Swapping side chains in an antibody designed against PurS

The target is PurS, an archaeal subunit of phosphoribosylformylglycinamidine synthase, an enzyme of purine biosynthesis. All structures here are modelled, so every effect on binding is a prediction rather than a measurement.

Target sequence: MLKATIIVKLKEGVDDPEGKTIKHSLELLNFEGIKEVKVAKLYEIYLDLSLEDGKKEVEEMIKKLLVNPIIHDYEFRVEEI

Starting antibody Fv: VH: QVQLQESGAEVMKPGASVKISCKATGYSFSPKFIEWMKQRPGGGLEYIGEILVVLGETYYNEKFKGKATFTADTSSNTAYMQLSSLTSEDSAVYYCARTINGREYWGQGTTLTVSS VL: DIELTQSPATLSVTPGDSVSLSCRASQSISDFLHWYQQKSHEPPRLLIKYASERMSGIPSRFSGSGSGTDFTLSINSVETEDFGMYFCGQPLSQPYTFGGGTKLEIK

In silico complex, binder last:
């Protein structure tokens, strides 16, 4: 059993529509002094694969779906559990 | 550019403890995974372990359990490694490292000298 | 732990020579083998990941090959900036491990 942990965030300088929407909603709830809200995703994916196969599959998941290399930075780890 | 800045060289006595810092600077937002390595004189590299800063999850190489302790401060983008009960075997250069988009970023290294 | 054995320990060459550095794993690691260059008083620099994938910005004179237990880093026509230490490392299984290094020095 493998656990993949994948963190995806927007590159510096990329507009964050979700972060902007959250900031606006917080201001409507009367929170003040908010400079910026940035949102990131953390995926935990559990796999029934060998460590070799699992690491390769996770890189394909990142490449094919989870990460847009134009706007995202990512980090990941795959570990046996 | 992304940089990892480590704390300065340390000279310590046997039995003491030391805390090495690793600060992420540049346009990177916050460190998520920080790895730690030891390099003795003569060039050998050893993986000490890593911390997932946002969750506080750690992995320690069995050789370093009880020797190394990882902590982090997300508000300052700084990871820490404490080494306890220092001996001459702990004299080495210590590196932190991080991988972003498949590229590795290494700190400049912290030289630790343990002498009586 | 997966042991990585590098050979030779030292290579003495003249600029323009071509060289091969060896790394052998104690068990199969498929293509999970990275090559690093380290110059004096600098951190290691990743040259080749996954046995053969050259990192962006690394000159084409560097190439990697191998799979399983036997891996080779080749440098065609060594340049003066290439002298230093070279390490292999395996990122497959924790604890991650490194070879003892090969020193590339001027003859």
């Amino acid at each position: 059993m493998l656990k993949a942990t994948i963190i995806v965030k927007l590159k510096e300088g990329v507009d964050d529509p979700e972060g902007k929407t959250i900031k606006h909603s917080l201001e409507l709830l009367n929170f003040e002094g908010i400079k910026e809200v940035k949102v990131a995703k953390l995926y935990e994916i559990y796999l029934d694969l060998s460590l070799e196969d699992g690491k390769k599959e996770v890189e394909e998941m990142i490449k094919k779906l989870l990460v847009n290399p134009i706007i995202h930075d990512y980090e990941f780890r795959v570990e046996e559990i | 550019q992304v940089q990892l800045q480590e704390s300065g060289a340390e000279v310590m006595k046997p039995g003491a403890s030391v805390k090495i810092s690793c600060k992420a600077t540049g346009y990177s937002f916050s460190p998520k995974f920080i790895e730690w390595m030891k390099q003795r004189p003569g060039g050998g590299l050893e993986y000490i372990g890593e911390i997932l800063v946002v969750l506080g999850e750690t992995y320690y190489n069995e050789k370093f359990k009880g020797k190394a302790t990882f902590t982090a401060d997300t508000s300052s983008n700084t990871a820490y490694m404490q080494l306890s009960s220092l001996t001459s075997e702990d004299s080495a250069v210590y590196y932190c490292a991080r991988t972003i988009n498949g590229r590795e970023y290494w700190g400049q290294g912290t030289t630790l000298t343990v002498s009586s | 732990d997966i042991e990585l054995t590098q050979s030779p320990a030292t290579l003495s060459v003249t600029p323009g020579d071509s060289v091969s550095l060896s790394c052998r794993a104690s068990q199969s690691i498929s293509d999970f083998l990275h090559w690093y260059q380290q110059k004096s008083h600098e951190p290691p620099r990743l040259l080749i990941k996954y046995a053969s994938e050259r990192m962006s910005g690394i000159p084409s004179r560097f190439s990697g090959s191998g799979s399983g237990t036997d891996f080779t880093l080749s440098i065609n026509s060594v340049e003066t900036e290439d002298f230093g230490m070279y390490f292999c490392g395996q990122p497959l299984s924790q604890p991650y491990t490194f070879g003892g290094g090969t020193k590339l020095e001027i003859k």

Numbering runs sequentially along each chain. H: and L: mark the antibody's heavy and light chains, and unprefixed residues belong to the target.

In the starting design, the heavy chain lies across the target's strands. H:Phe33 covers Thr5, Ile7, Glu75, Phe76 and Arg77, while H:Asn101 hydrogen-bonds to Asp73 and Tyr74. Salt bridges join H:Glu50 to Arg77, H:Glu57 to Lys3 and H:Arg98 to Glu75. The light chain meets a helix bearing Leu51, Glu52, Lys55, Lys56 and Glu59. Each mutant is built on the current lead, initially this design, and compared with it.

Is the antibody a worse binder with asparagine in place of L:Leu92?

Result: Yes, it is predicted to bind worse. In CDR-L3, the leucine rests against Leu51 and Glu52 while its backbone hydrogen-bonds to Lys55. The mutant has no reliable pose to inspect, but a polar amide is probably a poor substitute for a hydrocarbon beside Leu51.

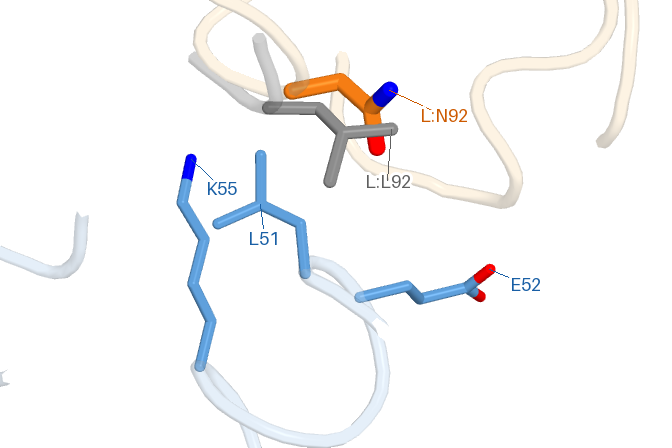
Asparagine (orange) in place of L:Leu92 (gray), with target residues Leu51, Glu52 and Lys55 in blue. Each close-up shows one of several predicted models, with close polar atoms joined by dashes; a bond that most other predictions lack is treated as absent in the text.

Does the mutant with leucine in place of H:Glu57 gain or lose affinity?

Result: It loses predicted affinity. This CDR-H2 glutamate pairs with Lys3 but also lies near the like charges of Glu44 and Glu79. Leucine removes attraction and repulsion together, and the mutant cannot be placed with confidence. The salt bridge may be worth more than the repulsion costs.

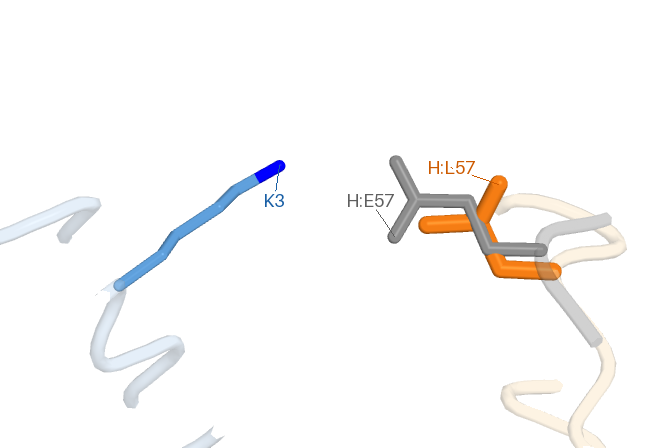
Leucine in place of H:Glu57, with target Lys3.

Does leucine in place of H:Ile51 improve binding, or is it a liability?

Result: Neither; it is neutral in the prediction. Neither isomer keeps steady contact with the target from this CDR-H2 position. H:Ile100 loses its contact with Asp73, at no apparent cost, and the lead is unchanged.

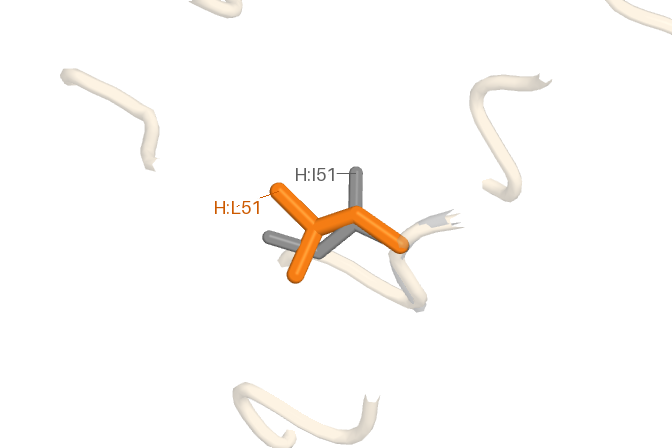
Leucine in place of H:Ile51, with no target residue near enough to draw.

Is binding worse with histidine in place of H:Arg98 and threonine in place of L:Phe32?

Result: Yes, modelled binding is worse. The CDR-H3 arginine forms a salt bridge with Glu75, though it sits near the positive Lys9. The CDR-L1 phenylalanine lies against Glu52, Lys55 and Lys56, a stretch of helix that little threonine could hardly cover. No trustworthy pose emerges, and either swap could be responsible.

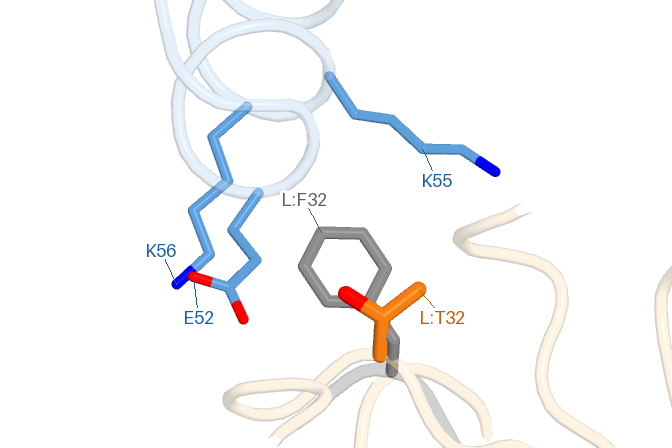
Threonine in place of L:Phe32, with target Glu52, Lys55 and Lys56.

Is affinity gained or lost with arginine in place of H:Glu50?

Result: Computed affinity is lost. The CDR-H2 glutamate leans on Arg77 and forms a salt bridge with it. Reversing the charge would set two arginines face to face, a likely reason the mutant finds no convincing pose.

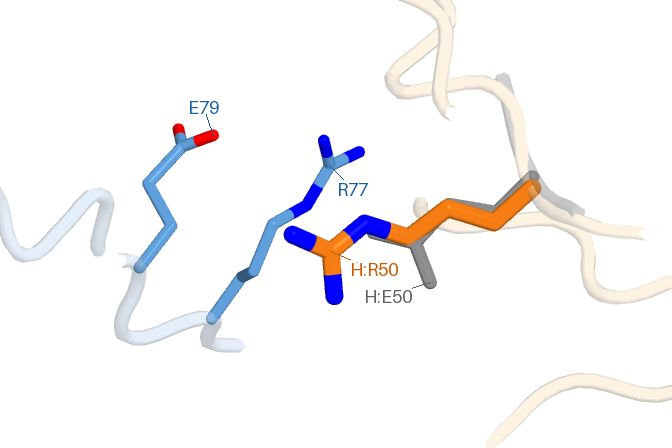
Arginine in place of H:Glu50, laid onto the earlier design's pose, with target Arg77 and Glu79.

Is glycine in place of H:Asn101 an improvement or a liability?

Result: It is a predicted liability. The CDR-H3 asparagine nestles against Asp73 and Tyr74, hydrogen-bonding to Asp73 and, through both side chain and backbone, to the backbone of Tyr74. The mutant's placement is uncertain. Glycine lacks the amide and may also loosen the loop that aligns the two backbones.

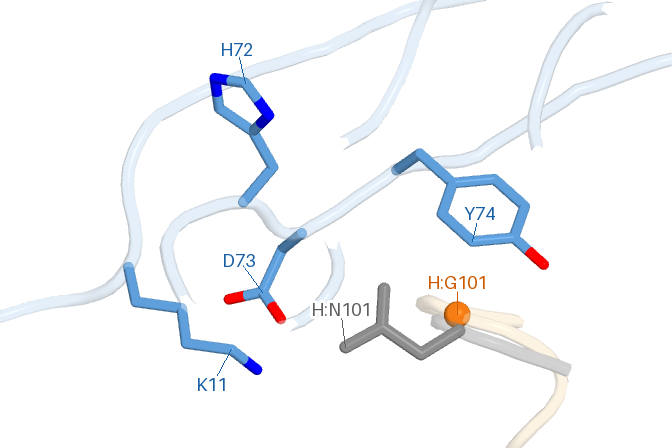
Glycine in place of H:Asn101, with target Lys11, His72, Asp73 and Tyr74.

Does the antibody bind worse with serine in place of H:Gly102?

Result: No, it is expected to bind about the same. The CDR-H3 glycine only grazes Tyr74, whereas serine hydrogen-bonds to it. Such a bond may merely replace one with water, leaving little net gain. The swap is not kept.

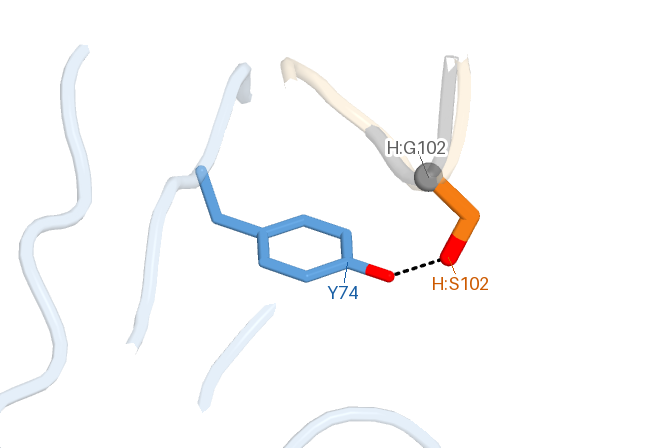
Serine in place of H:Gly102, with target Tyr74.

Does the mutant with asparagine in place of H:Lys32 gain or lose affinity?

Result: It gains predicted affinity. The CDR-H1 lysine lies against Ile7 and Glu75 without forming a salt bridge. Asparagine keeps both contacts and hydrogen-bonds to Glu75, while the backbone of H:Ser30 gains a bond to Lys9. A neutral side chain may suit this spot near the positive Lys9 better. This mutant becomes the current lead.

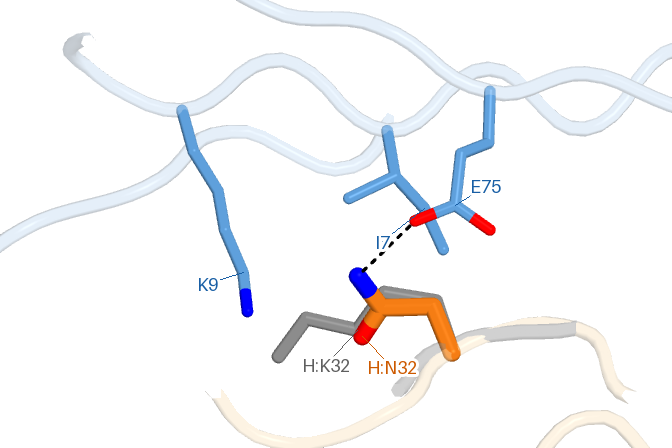
Asparagine in place of H:Lys32, with target Ile7, Lys9 and Glu75.

Does isoleucine in place of H:Thr99 improve binding, or is it a liability?

Result: It is a severe liability in the prediction. The CDR-H3 threonine just brushes Tyr74 and Glu75, and isoleucine makes no lasting target contact. Elsewhere, H:Asn32 loses its bond to Glu75, H:Phe29 leaves Lys9, and Arg77 trades a salt bridge with H:Glu35 for one with H:Glu57. H:Asn101 does gain contact with Phe76. Changes this scattered suggest that the extra bulk shifts how the loops sit.

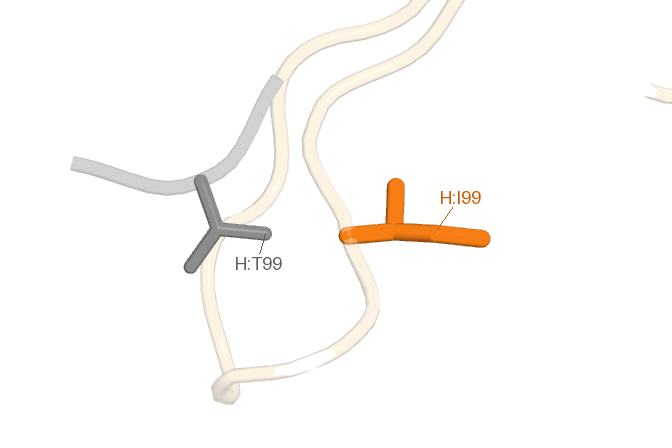
Isoleucine in place of H:Thr99, with the old binder laid onto the new pose and no target residue near enough to draw.

Is the antibody a worse binder with tyrosine in place of H:Ser28?

Result: No, modelled binding is about the same. Either CDR-H1 side chain only skims Glu12, so the ring finds little to cover. H:Tyr27 gains a hydrogen bond to Asp73, while backbone bonds from H:Ser30 to Lys9 and H:Phe33 to Glu75 disappear. The lead stays as it is.

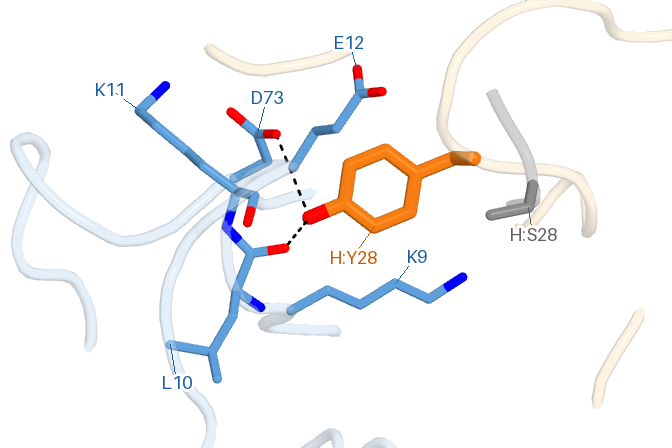
Tyrosine in place of H:Ser28, with the old binder laid onto the new pose, near target Lys9, Glu12 and Asp73.

Is affinity gained or lost with phenylalanine in place of both H:Asn32 and L:Leu92?

Result: Neither; computed affinity is essentially unchanged. H:Phe32 gives up the hydrogen bond to Glu75 but spreads over Ile7, Lys9, Asp73, Tyr74 and Glu75. L:Phe92 keeps the leucine's contacts and also leans on Lys55. Meanwhile H:Phe29 loses Lys9, H:Phe33 loses Thr5 and Phe76, and H:Glu35 nears the like charge of Glu75. Gains and losses may cancel, and neither swap is kept.

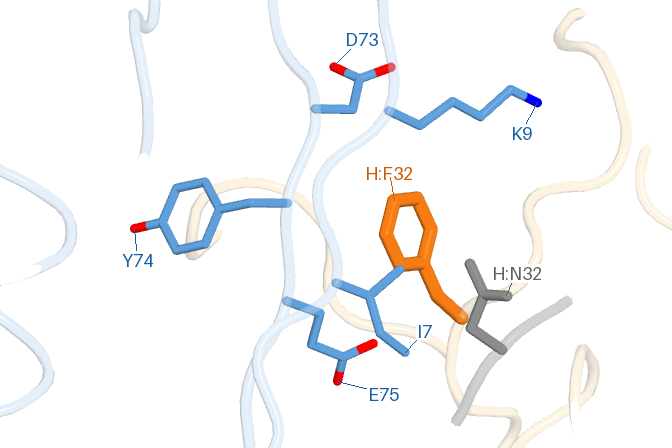
Phenylalanine in place of H:Asn32, with target Ile7, Lys9, Asp73, Tyr74 and Glu75.

Do tyrosine in place of H:Ser30 and glycine in place of L:Leu92 improve binding, or are they a liability?

Result: Together they are a major predicted liability. In CDR-H1, the backbone bond from H:Ser30 to Lys9 fades to a glancing contact, and H:Phe29 also loses Lys9. L:Gly92 scarcely reaches Leu51 and Val78 and no longer bonds to Lys55. Both chains give up contacts, so the blame cannot be divided.

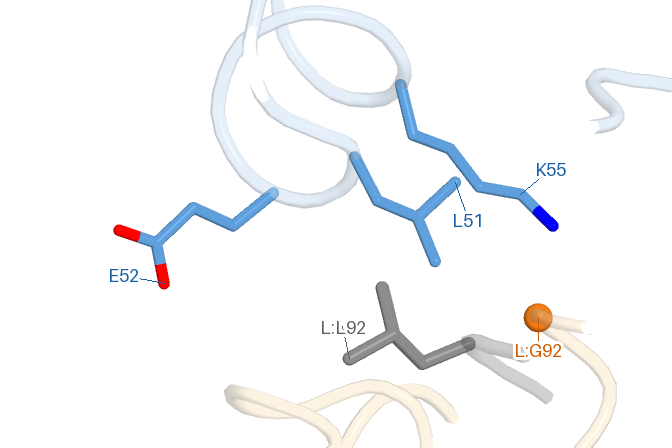
Glycine in place of L:Leu92, with target Leu51, Glu52 and Lys55.

Is binding worse with histidine in place of H:Phe33 and aspartate in place of L:Ser30?

Result: Yes, it is predicted to be worse. In CDR-H1, histidine keeps the backbone bond to Glu75 but none of the phenylalanine's packing. In CDR-L1, aspartate turns a hydrogen bond with Lys56 into a salt bridge but loses contact with Glu52. H:Leu52 reaches Thr5, while H:Ser30 loses its bond to Lys9. A polar ring may suit the strand surface poorly, though the aspartate could also contribute.

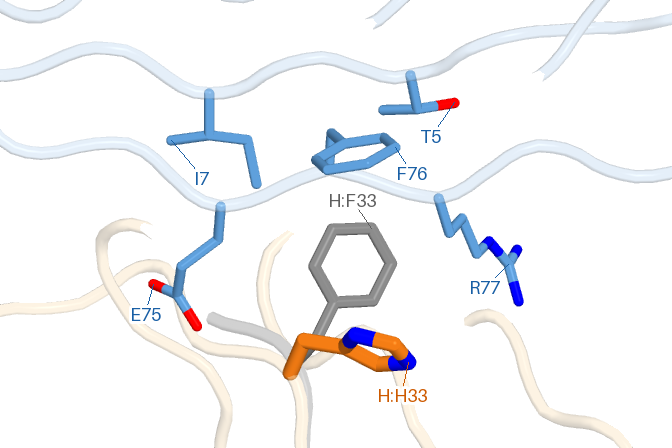
Histidine in place of H:Phe33, with target Thr5, Ile7, Glu75, Phe76 and Arg77.

Does the mutant with histidine in place of H:Asn101 and lysine in place of L:Leu92 gain or lose affinity?

Result: It loses a great deal of predicted affinity, and no dependable pose is found. Histidine may be unable to reproduce the amide's bonds to Asp73 and Tyr74, and lysine brings a positive charge beside Leu51 and Lys55. Both positions have already proved sensitive to single swaps, so either or both may be at fault.

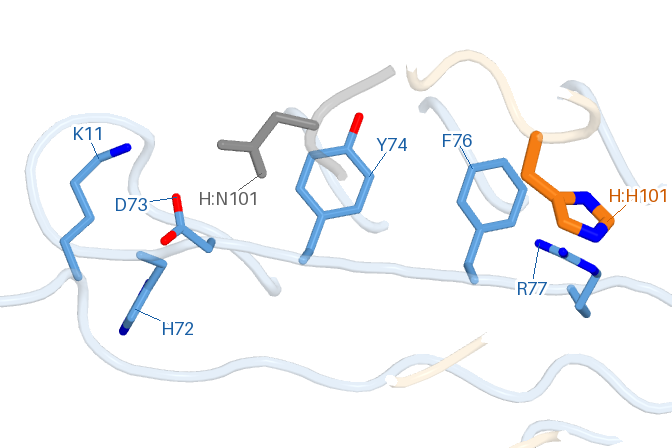
Histidine in place of H:Asn101, laid onto the earlier design's pose, with nearby target residues including Asp73 and Tyr74.

Do tyrosine in place of H:Phe29 and valine in place of H:Arg98 improve binding, or are they a liability?

Result: They improve modelled binding. The CDR-H1 tyrosine keeps the contact with Lys9, reaches Asp73 and Glu75, and hydrogen-bonds to Glu75. Valine makes no steady target contact, giving up the salt bridge to Glu75 but also ending the repulsion with Lys9. H:Ser28 now bonds to Glu12, and H:Asn32 trades packing against Glu75 for a backbone bond. Neither swap can claim the credit alone, and both enter the current lead.

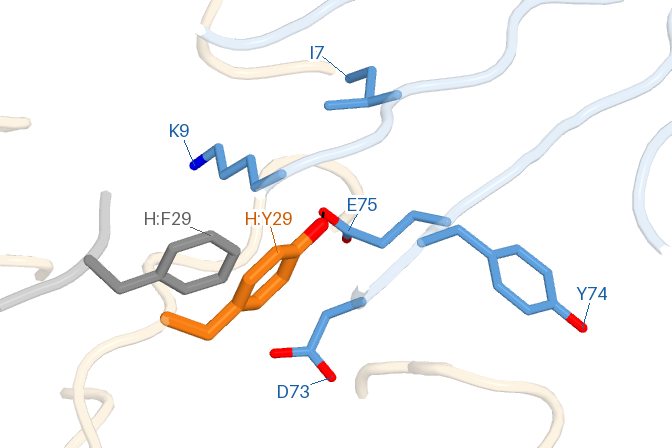
Tyrosine in place of H:Phe29, with target Ile7, Lys9, Asp73, Tyr74 and Glu75.

Is the antibody a worse binder with leucine in place of H:Phe33?

Result: No, it is predicted to bind better. Leucine keeps the backbone bond to Glu75 and the contact with Arg77 but covers less than the ring does. H:Leu52 now settles against Thr5 and Arg77, and H:Val54 against Leu42, although H:Glu35 loses its salt bridge to Arg77 and H:Glu50 its packing there. A smaller side chain may let CDR-H2 close in. The histidine mutant also brings H:Leu52 to Thr5 yet fares worse, so staying nonpolar may matter too. Leucine joins the current lead.

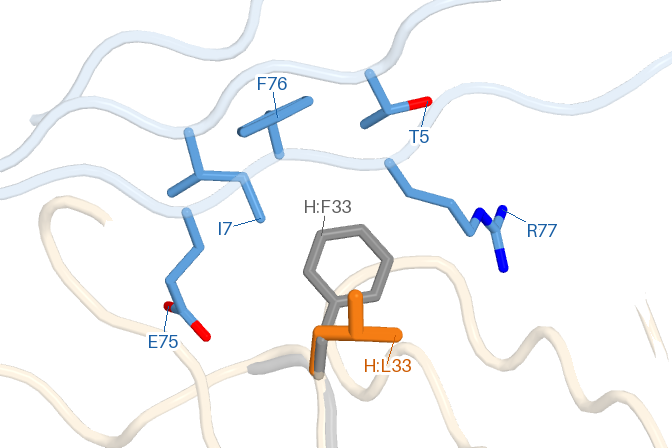
Leucine in place of H:Phe33, with target Thr5, Ile7, Glu75, Phe76 and Arg77.

Is affinity gained or lost with serine in place of H:Asn32 and phenylalanine in place of H:Leu33?

Result: Computed affinity is lost. Serine keeps the asparagine's contacts and adds hydrogen bonds to Lys9 and Glu75. The restored ring regains its broad footprint, and the H:Glu35 and H:Glu50 contacts with Arg77 return, but the new contacts of H:Leu52 and H:Val54 vanish. Undoing the leucine swap could explain the loss, leaving serine's own effect unknown.

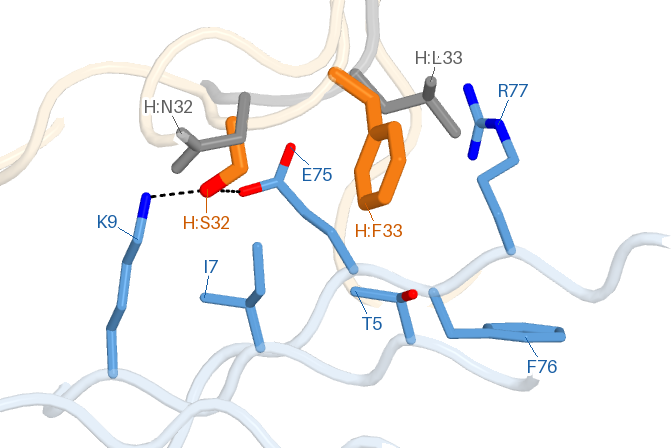
Serine in place of H:Asn32 and phenylalanine in place of H:Leu33, with target Thr5, Ile7, Lys9, Glu75, Phe76 and Arg77.

The best design overall carries H:Tyr29, H:Asn32, H:Leu33 and H:Val98, with the light chain unchanged. It is predicted to bind far better than the starting design, and its interface is modelled with confidence. In this final model H:Tyr29 lies against Lys9 and Lys38, so its bond to Glu75 may not be a fixed feature.

Final sequence: VH: QVQLQESGAEVMKPGASVKISCKATGYSYSPNLIEWMKQRPGGGLEYIGEILVVLGETYYNEKFKGKATFTADTSSNTAYMQLSSLTSEDSAVYYCAVTINGREYWGQGTTLTVSS VL: DIELTQSPATLSVTPGDSVSLSCRASQSISDFLHWYQQKSHEPPRLLIKYASERMSGIPSRFSGSGSGTDFTLSINSVETEDFGMYFCGQPLSQPYTFGGGTKLEIK

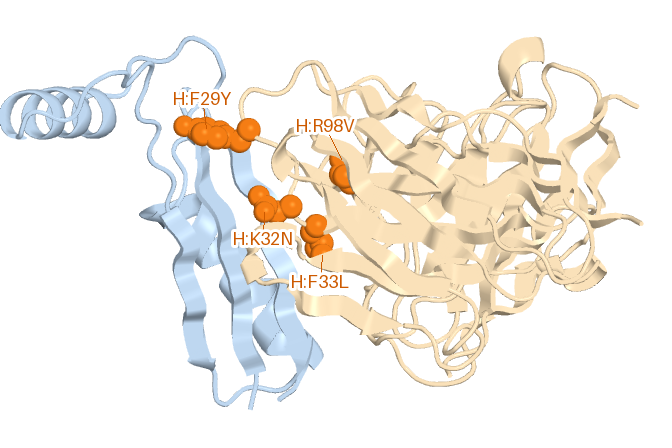
The whole final complex, with the target pale blue, the binder pale orange and the side chains that differ from the start as orange spheres.

What does this target want from a binder? Along the strands, the predictions favor asparagine at H:101 to bond with Asp73 and Tyr74, and glutamates at H:50 and H:57 to meet Arg77 and Lys3. They favor neutral asparagine over lysine at H:32, and a compact nonpolar leucine at H:33, with its backbone bonded to Glu75 and room for H:Leu52 and H:Val54 alongside. H:Tyr29 and H:Val98 are favored as a pair.

On the helix, they favor a sizeable hydrophobic residue at L:92 against Leu51. The best design also keeps L:Phe32 against the helix, L:Asp31 paired with Lys56 and L:Tyr50 bonded to Glu59.

The predictions argue against a positive charge facing Arg77, losing the partner for Lys3, a bulkier isoleucine at H:99, and stripping the amide from H:101. Small or polar residues at L:92 also look risky. An extra hydrogen bond or a larger ring does not by itself raise predicted affinity, so judge each swap by what its neighbours gain and lose as well.